# Editing a nanobody against a DUF2141 domain-containing protein

The target, a DUF2141 domain-containing protein from Pseudomonadota: MKALPILGVALALLLPSAYAEELQVTLDGLQHDKGQVAVAVYSSAKSFRKEDQAFAAQKAKAEQGAVTLVFENVPPGRYAVLAYHDENDNGEMDRRFGMIPTEGYGLSNNPKVMGPPSFEDSAFEVPAGEPTRVTLEMRY

The starting nanobody, numbered sequentially along its chain: QVQLVESGGGLVQAGGSLRLSCAASGSIPFFSRMGWYRQAPGKQRELVAAINFVERIKYADSVKGRFTLSRDNAKNTVYLQMNSLKPEDTAVYYCNVSGGGDYWGQGTQVTVSS

Folding the sequences together gives this model.
């Protein structure tokens, strides 16, 4: 009998609450259900917008309207969230023409983006002892 | 407006290599995707490779492992290194910037002879 698989679940229950904070990220204003949404949580300005250096990242199937993703085991600290709607996951040419963008994006704190987005404008605190909820208004 | 200048196409024998360049200028939206599409005679235009604003790169399955997309952010330029070329890679290659608009280069011919 291997004890490690069962003990693995028990060890997760023994983690200190400071390492087990919950961050709920809601993407609102999704215009359609094609493709997927990608959400990345960044813990520094240096890593910001570099998805392979994110603190955590998740994908979910796109749904029109709103999608919520839950990040568990987030240490208390300062974070920024960047999301995008990847509607052309299979590599086919986008059939939309003209000036309408084909991919949506979202940033925590919903800043006005006048140039390259900064970590500081999107940064928020994840405090100890309670879940954190943020809503990103998706823009297309 | 975004202007795209492509270079690097040409004729090459199968197994050879080419490197395409696309320099973008003008009002390039930050939340954009930049990359390459191709269109062979009688076929629909298809994605080859693209990089988005979080630096995630997508490749068509037919080119994975042979083609490498890179970007020089200081020059707003993307490069497509095409190795182990096959006759099936023969096409007009188009640079594309999408996001806040949809912009295309004039295309550069790549011909791979057997």

All structures and binding outcomes here are computed, not measured.

## Phenylalanine 53 to glycine, serine 98 to glutamate

Changing phenylalanine 53 to glycine and serine 98 to glutamate is predicted to diminish binding sharply. In CDR2, Phe53 rests against the target's Leu82, Tyr84 and Tyr105, while CDR3's Ser98 has no consistent partner. No reliable pose emerges. Losing the ring is the likelier cause, though the edits are not separated.

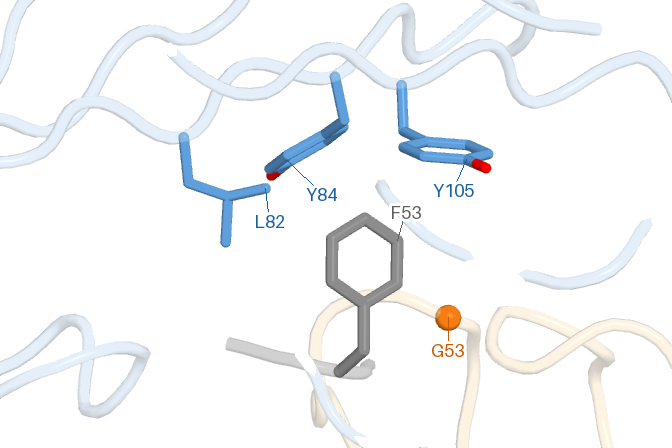
Phenylalanine 53 to glycine, old side chain gray and new orange, with target Leu82, Tyr84 and Tyr105 in blue. Here and below, any dashes link polar atoms that lie close in one sampled model; the discussion ignores those that don't recur across predictions.

## Arginine 56 to aspartate

With arginine 56 changed to aspartate, the modelled interface deteriorates badly, leaving no dependable pose. This CDR2 arginine hydrogen-bonds to the target's Tyr84, despite lying near its positive Lys59. Aspartate may be repelled by the target's nearby Glu51 and Asp86.

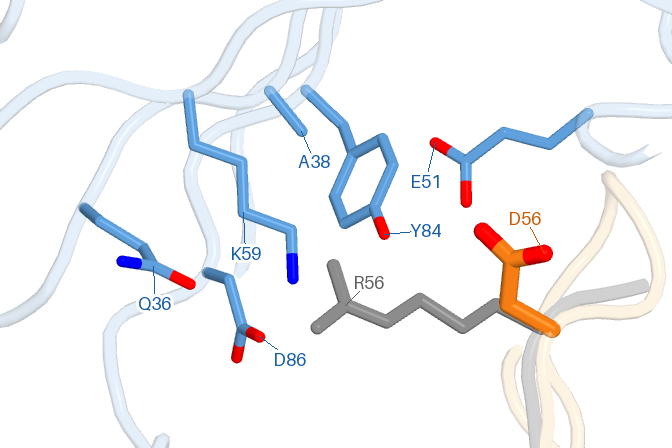
Arginine 56 to aspartate, overlaid on the earlier pose, with target Glu51, Lys59, Tyr84 and Asp86.

## Phenylalanine 31 to asparagine, arginine 56 to serine

Taking phenylalanine 31 to asparagine and arginine 56 to serine is predicted to boost binding, and this becomes the working design. In CDR1, Phe31 lay against the target's Tyr105, Leu107, Val113 and Pro117; Asn31 keeps only Tyr105, while neighboring Phe30 gains Tyr105 and Val113 and leaves Pro116. Ser56 just grazes the target's Glu51 and Tyr84, giving up the hydrogen bond but removing the like charge near Lys59. Either the repacking or the charge relief could be responsible.

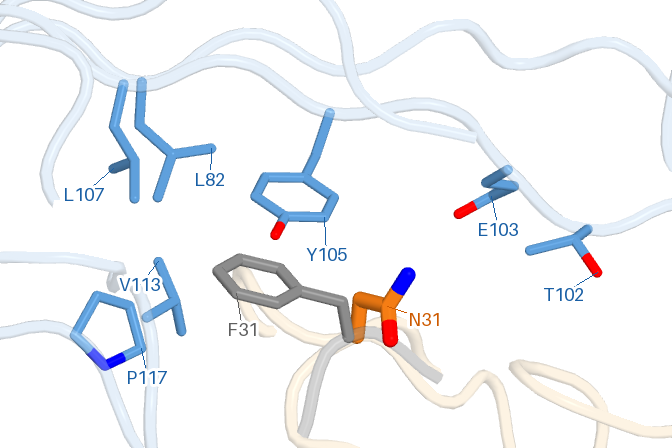
Phenylalanine 31 to asparagine, with target Tyr105, Leu107, Val113 and Pro117.

## Phenylalanine 30 to arginine

Phenylalanine 30 to arginine ranks far worse, and the binder cannot be placed with confidence. Phe30 covers the target's Tyr105, Val113 and Pro117, a largely nonpolar patch that probably suits a flat ring better than a flexible, charged chain.

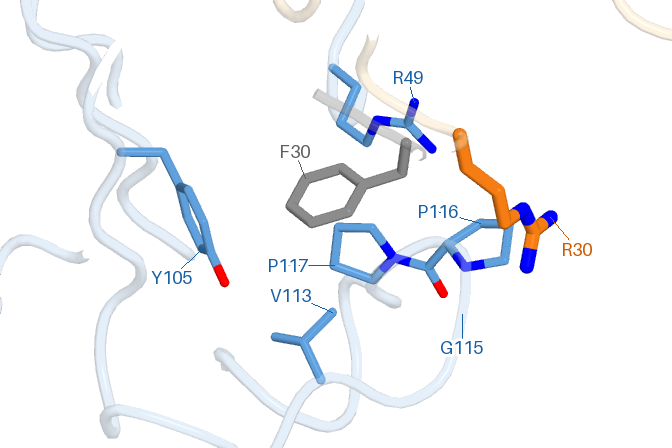
Phenylalanine 30 to arginine, overlaid on the earlier pose, with target Tyr105, Val113 and Pro117.

## Valine 54 to tryptophan, aspartate 102 to glutamine

A design with valine 54 to tryptophan and aspartate 102 to glutamine is predicted to bind much worse, with no credible pose. CDR2's Val54 nestles among the target's Arg49, Glu51, Leu82 and Tyr84, making a backbone-to-backbone hydrogen bond with Glu51. CDR3's Asp102 only brushes target residues 98 to 100. Crowding by tryptophan is plausible, but the glutamine may contribute.

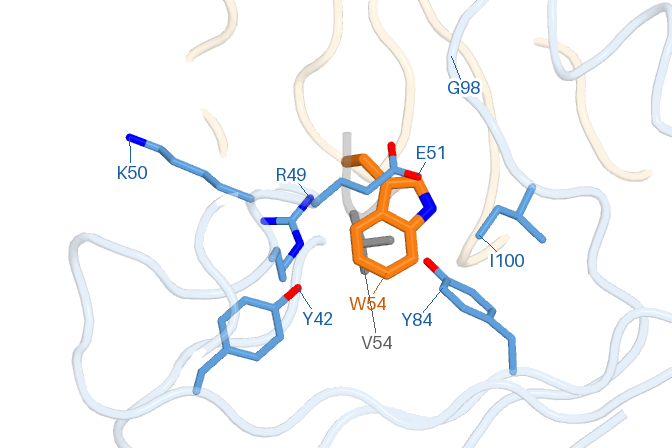
Valine 54 to tryptophan, with target Arg49, Glu51 and Tyr84.

## Asparagine 31 to phenylalanine, glutamate 55 to glutamine

Asparagine 31 to phenylalanine with glutamate 55 to glutamine ranks far worse, and the pose becomes uncertain. Asn31 contacts the target's Tyr105, and CDR2's Glu55 skims its Arg49 and Lys50. The ring might displace the binder's Phe30, or neutralizing Glu55 might remove a useful attraction. Since the starting design accommodated Phe31, the contacts do not settle it.

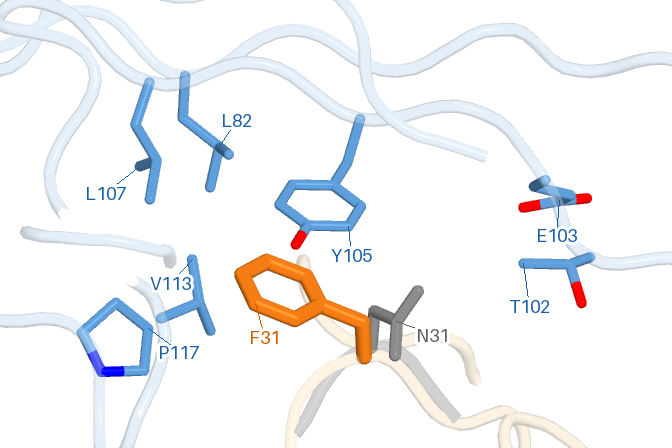
Asparagine 31 to phenylalanine, with target Tyr105, Leu107, Val113 and Pro117.

## Asparagine 52 to serine

Shortening asparagine 52 to serine is predicted to diminish binding. This CDR2 asparagine hydrogen-bonds to the target's Tyr84, which serine apparently cannot reach. The binder's Glu55 gains contact with target Lys50, but its Val54 leaves target Arg49 and its Lys58 loses a salt bridge to target Asp86.

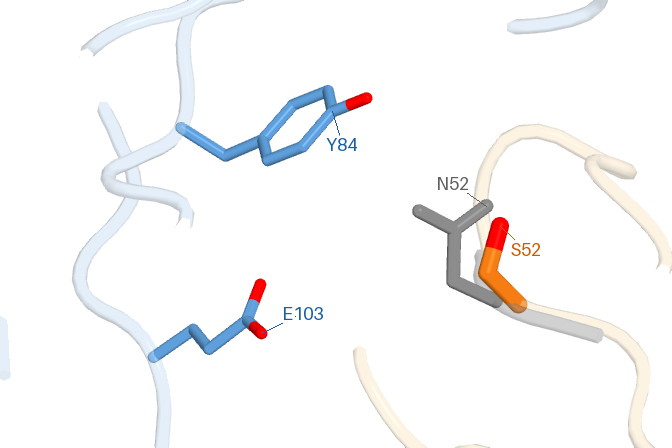
Asparagine 52 to serine, with target Tyr84 and Glu103.

## Arginine 33 to leucine

The modelled interface deteriorates markedly when arginine 33 goes to leucine. CDR1's Arg33 forms a salt bridge with the target's Glu103; leucine instead meets its Met99 and Pro101, and the binder shifts. New contacts form with target Phe97, Met99 and Lys50, but the binder's Asn52 hydrogen bond and Lys58 salt bridge disappear. The Glu103 pairing may hold the binder in register.

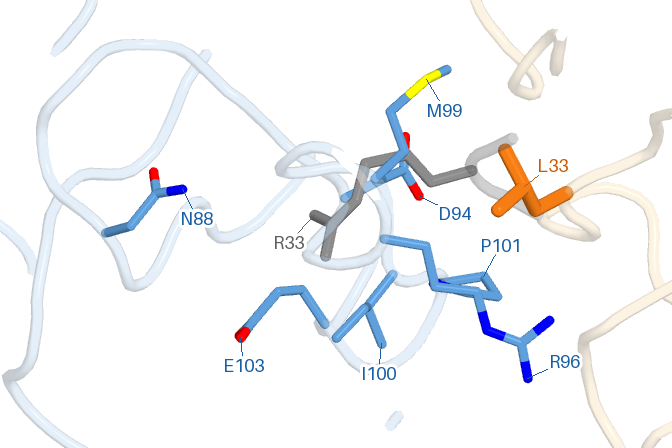
Arginine 33 to leucine, with target Met99, Pro101 and Glu103.

## Phenylalanine 30 to tryptophan

With phenylalanine 30 changed to tryptophan, the modelled interface improves, and this becomes the working design. Trp30 keeps the target's Tyr105, Val113 and Pro117, adds Arg49, Gly115 and Pro116, and makes a backbone hydrogen bond to Arg49. The broader ring seems to fill this proline-rich surface more completely. The binder's Asn31 leaves target Tyr105, while framework Arg45 and Trp104 gain target Met93.

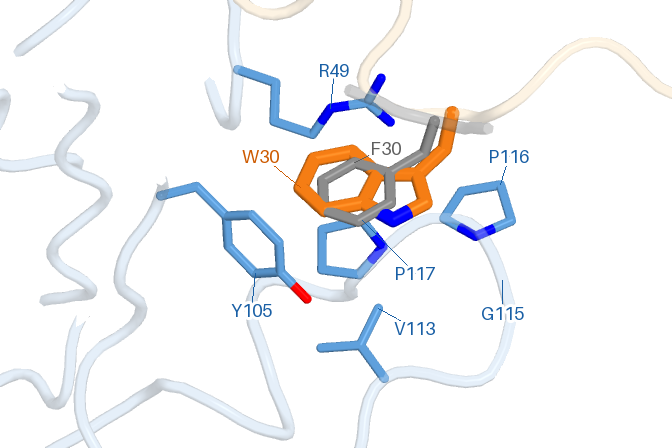
Phenylalanine 30 to tryptophan, with target Arg49, Tyr105, Val113, Gly115, Pro116 and Pro117.

## Tryptophan 30 to phenylalanine, arginine 33 to lysine

Combining tryptophan 30 to phenylalanine with arginine 33 to lysine is predicted to diminish binding greatly. Phe30 surrenders the target's Arg49, Gly115 and Pro116. Lys33 preserves the bridge to target Glu103, though the binder's Lys58 loses a hydrogen bond to the backbone of target Asn88. Undoing the tryptophan probably explains part of the drop; lysine's share is unknown.

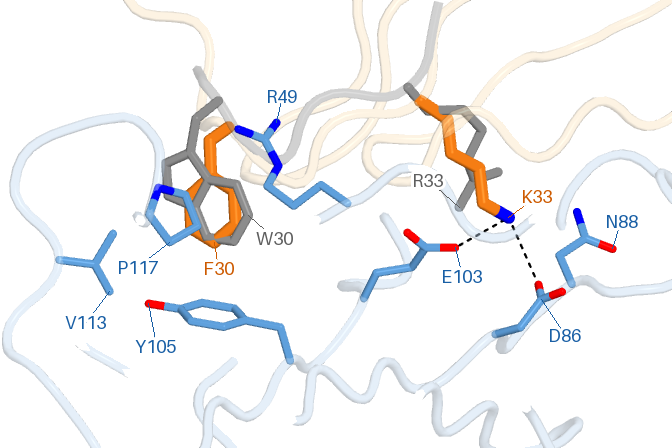
Tryptophan 30 to phenylalanine and arginine 33 to lysine, with target Arg49, Glu103, Tyr105, Val113 and Pro117.

## Arginine 33 to tyrosine, serine 56 to arginine

Arginine 33 to tyrosine together with serine 56 to arginine is predicted to bind worse. Tyr33 touches the target's Ile100 and trades the Glu103 salt bridge for a hydrogen bond. Arg56 bridges to the target's Glu51 and Asp86 and hydrogen-bonds to Tyr84, but again approaches Lys59. The pose moves, costing contacts with target Met93, Tyr105 and Asn88. The new salt bridges apparently do not compensate.

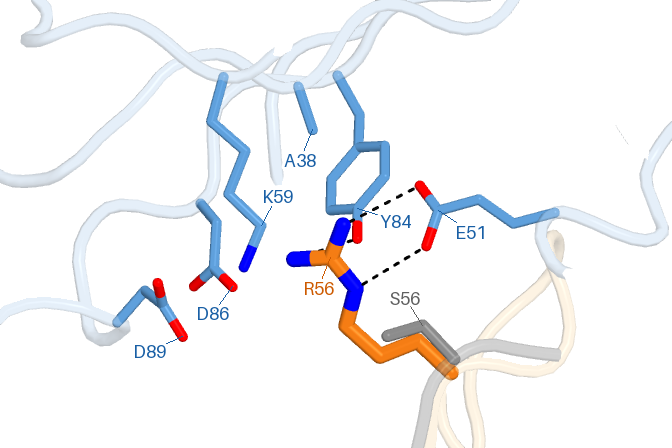
Serine 56 to arginine, with target Glu51, Lys59, Tyr84 and Asp86.

## Valine 54 to isoleucine

Valine 54 to isoleucine ranks far worse. Ile54 keeps the backbone bond to the target's Glu51 and most of valine's packing, but loses Arg49. The binder's Phe53 loses target Tyr105 and a backbone bond to Arg49, and its Arg45 leaves target Met93. One extra carbon seems enough to unseat the loop.

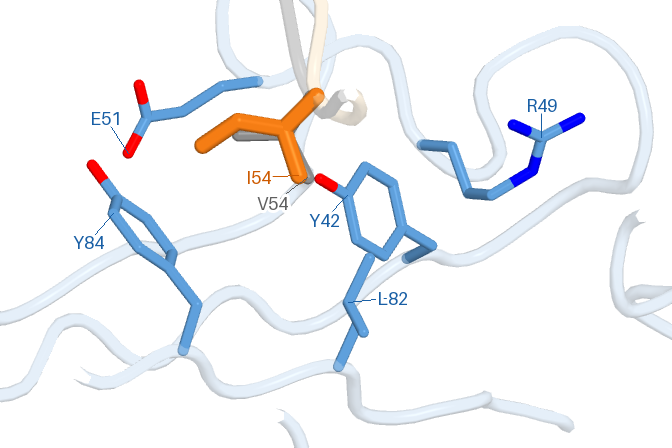
Valine 54 to isoleucine, with target Arg49, Glu51, Leu82 and Tyr84.

## Valine 54 to leucine, glycine 99 to threonine

Pairing valine 54 to leucine with glycine 99 to threonine is predicted to bind far worse, without a trustworthy pose. Leucine may overfill valine's niche, while threonine could restrict CDR3, where Gly99 lightly touches the target's Thr102. This design cannot distinguish the two.

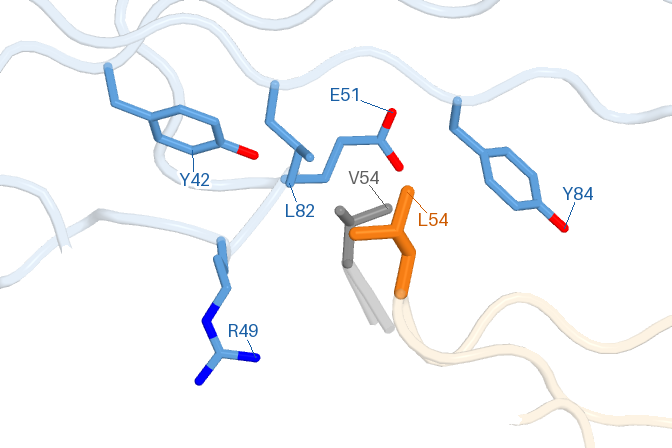
Valine 54 to leucine, with target Arg49, Glu51, Leu82 and Tyr84.

## Valine 54 to phenylalanine

With valine 54 changed to phenylalanine, the modelled interface deteriorates severely and no convincing placement remains. A rigid ring probably cannot fit against the target's Leu82 and Tyr84 while the binder's backbone stays bonded to target Glu51.

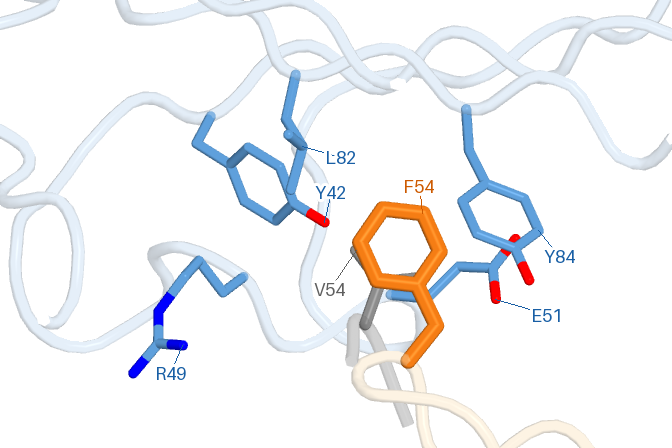
Valine 54 to phenylalanine, with target Arg49, Glu51, Leu82 and Tyr84.

## Tryptophan 30 to glutamine

Tryptophan 30 to glutamine is predicted to diminish binding steeply, leaving the pose unresolved. Like arginine, glutamine is flexible and polar, and presumably cannot replace an aromatic face against the target's Tyr105, Val113 and prolines.

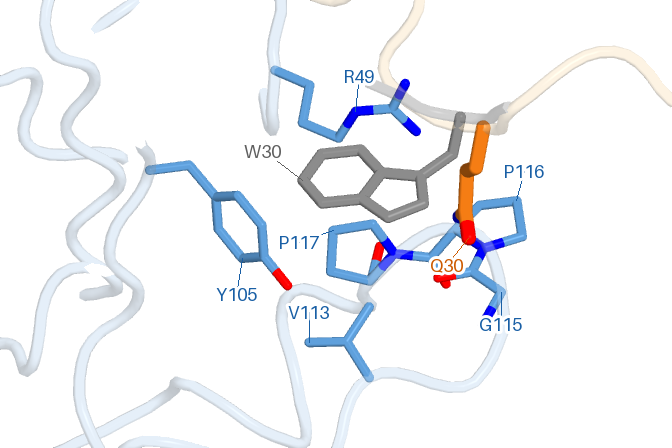
Tryptophan 30 to glutamine, overlaid on the earlier pose, with target Tyr105, Val113, Pro116 and Pro117.

## Valine 54 to leucine

Valine 54 to leucine alone ranks far worse, again with no reliable pose, so the earlier drop need not involve Thr99. Every replacement tried here is larger than valine, suggesting little spare room among the target's Arg49, Glu51, Leu82 and Tyr84.

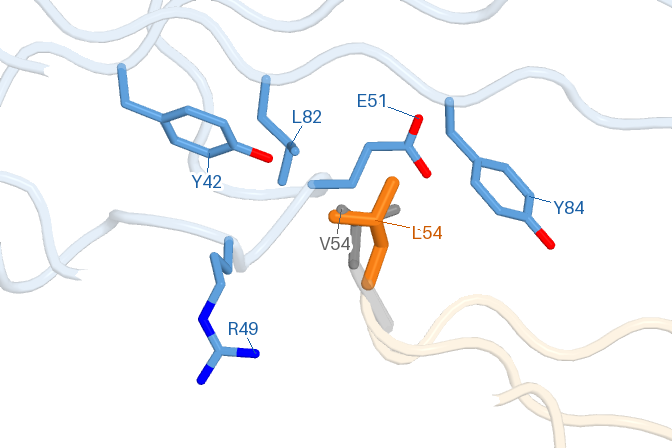
Valine 54 to leucine, with target Tyr42, Arg49, Glu51, Leu82 and Tyr84.

## What the target wants from a binder

The best design carries phenylalanine 30 to tryptophan, phenylalanine 31 to asparagine and arginine 56 to serine. It ranks far better than the start, with a moderately confident predicted interface.

Its sequence: QVQLVESGGGLVQAGGSLRLSCAASGSIPWNSRMGWYRQAPGKQRELVAAINFVESIKYADSVKGRFTLSRDNAKNTVYLQMNSLKPEDTAVYYCNVSGGGDYWGQGTQVTVSS

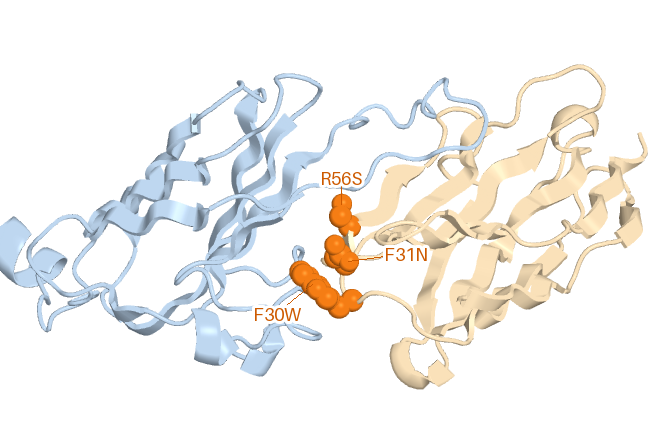
The final complex, target pale blue and binder pale orange, with the changed side chains as orange spheres.

The predictions favor a broad aromatic at binder position 30, preferably tryptophan, over the target's Tyr105, Val113 and prolines. They favor keeping Phe53 against target Leu82, Tyr84 and Tyr105, with compact Val54 beside it. Around these, the binder's Arg33 pairs with target Glu103, Asn52 with Tyr84, and Lys58 with Asp86. Framework Tyr37, Arg45 and Trp104 cover target Met93, though none was edited. The binder's Asn31 and Ser56 are favored as a pair, their separate contributions unknown.

The predictions argue against flexible polar side chains at binder position 30, anything larger than valine at 54, shortening Asn52, aspartate at 56, and giving up the salt bridge at 33.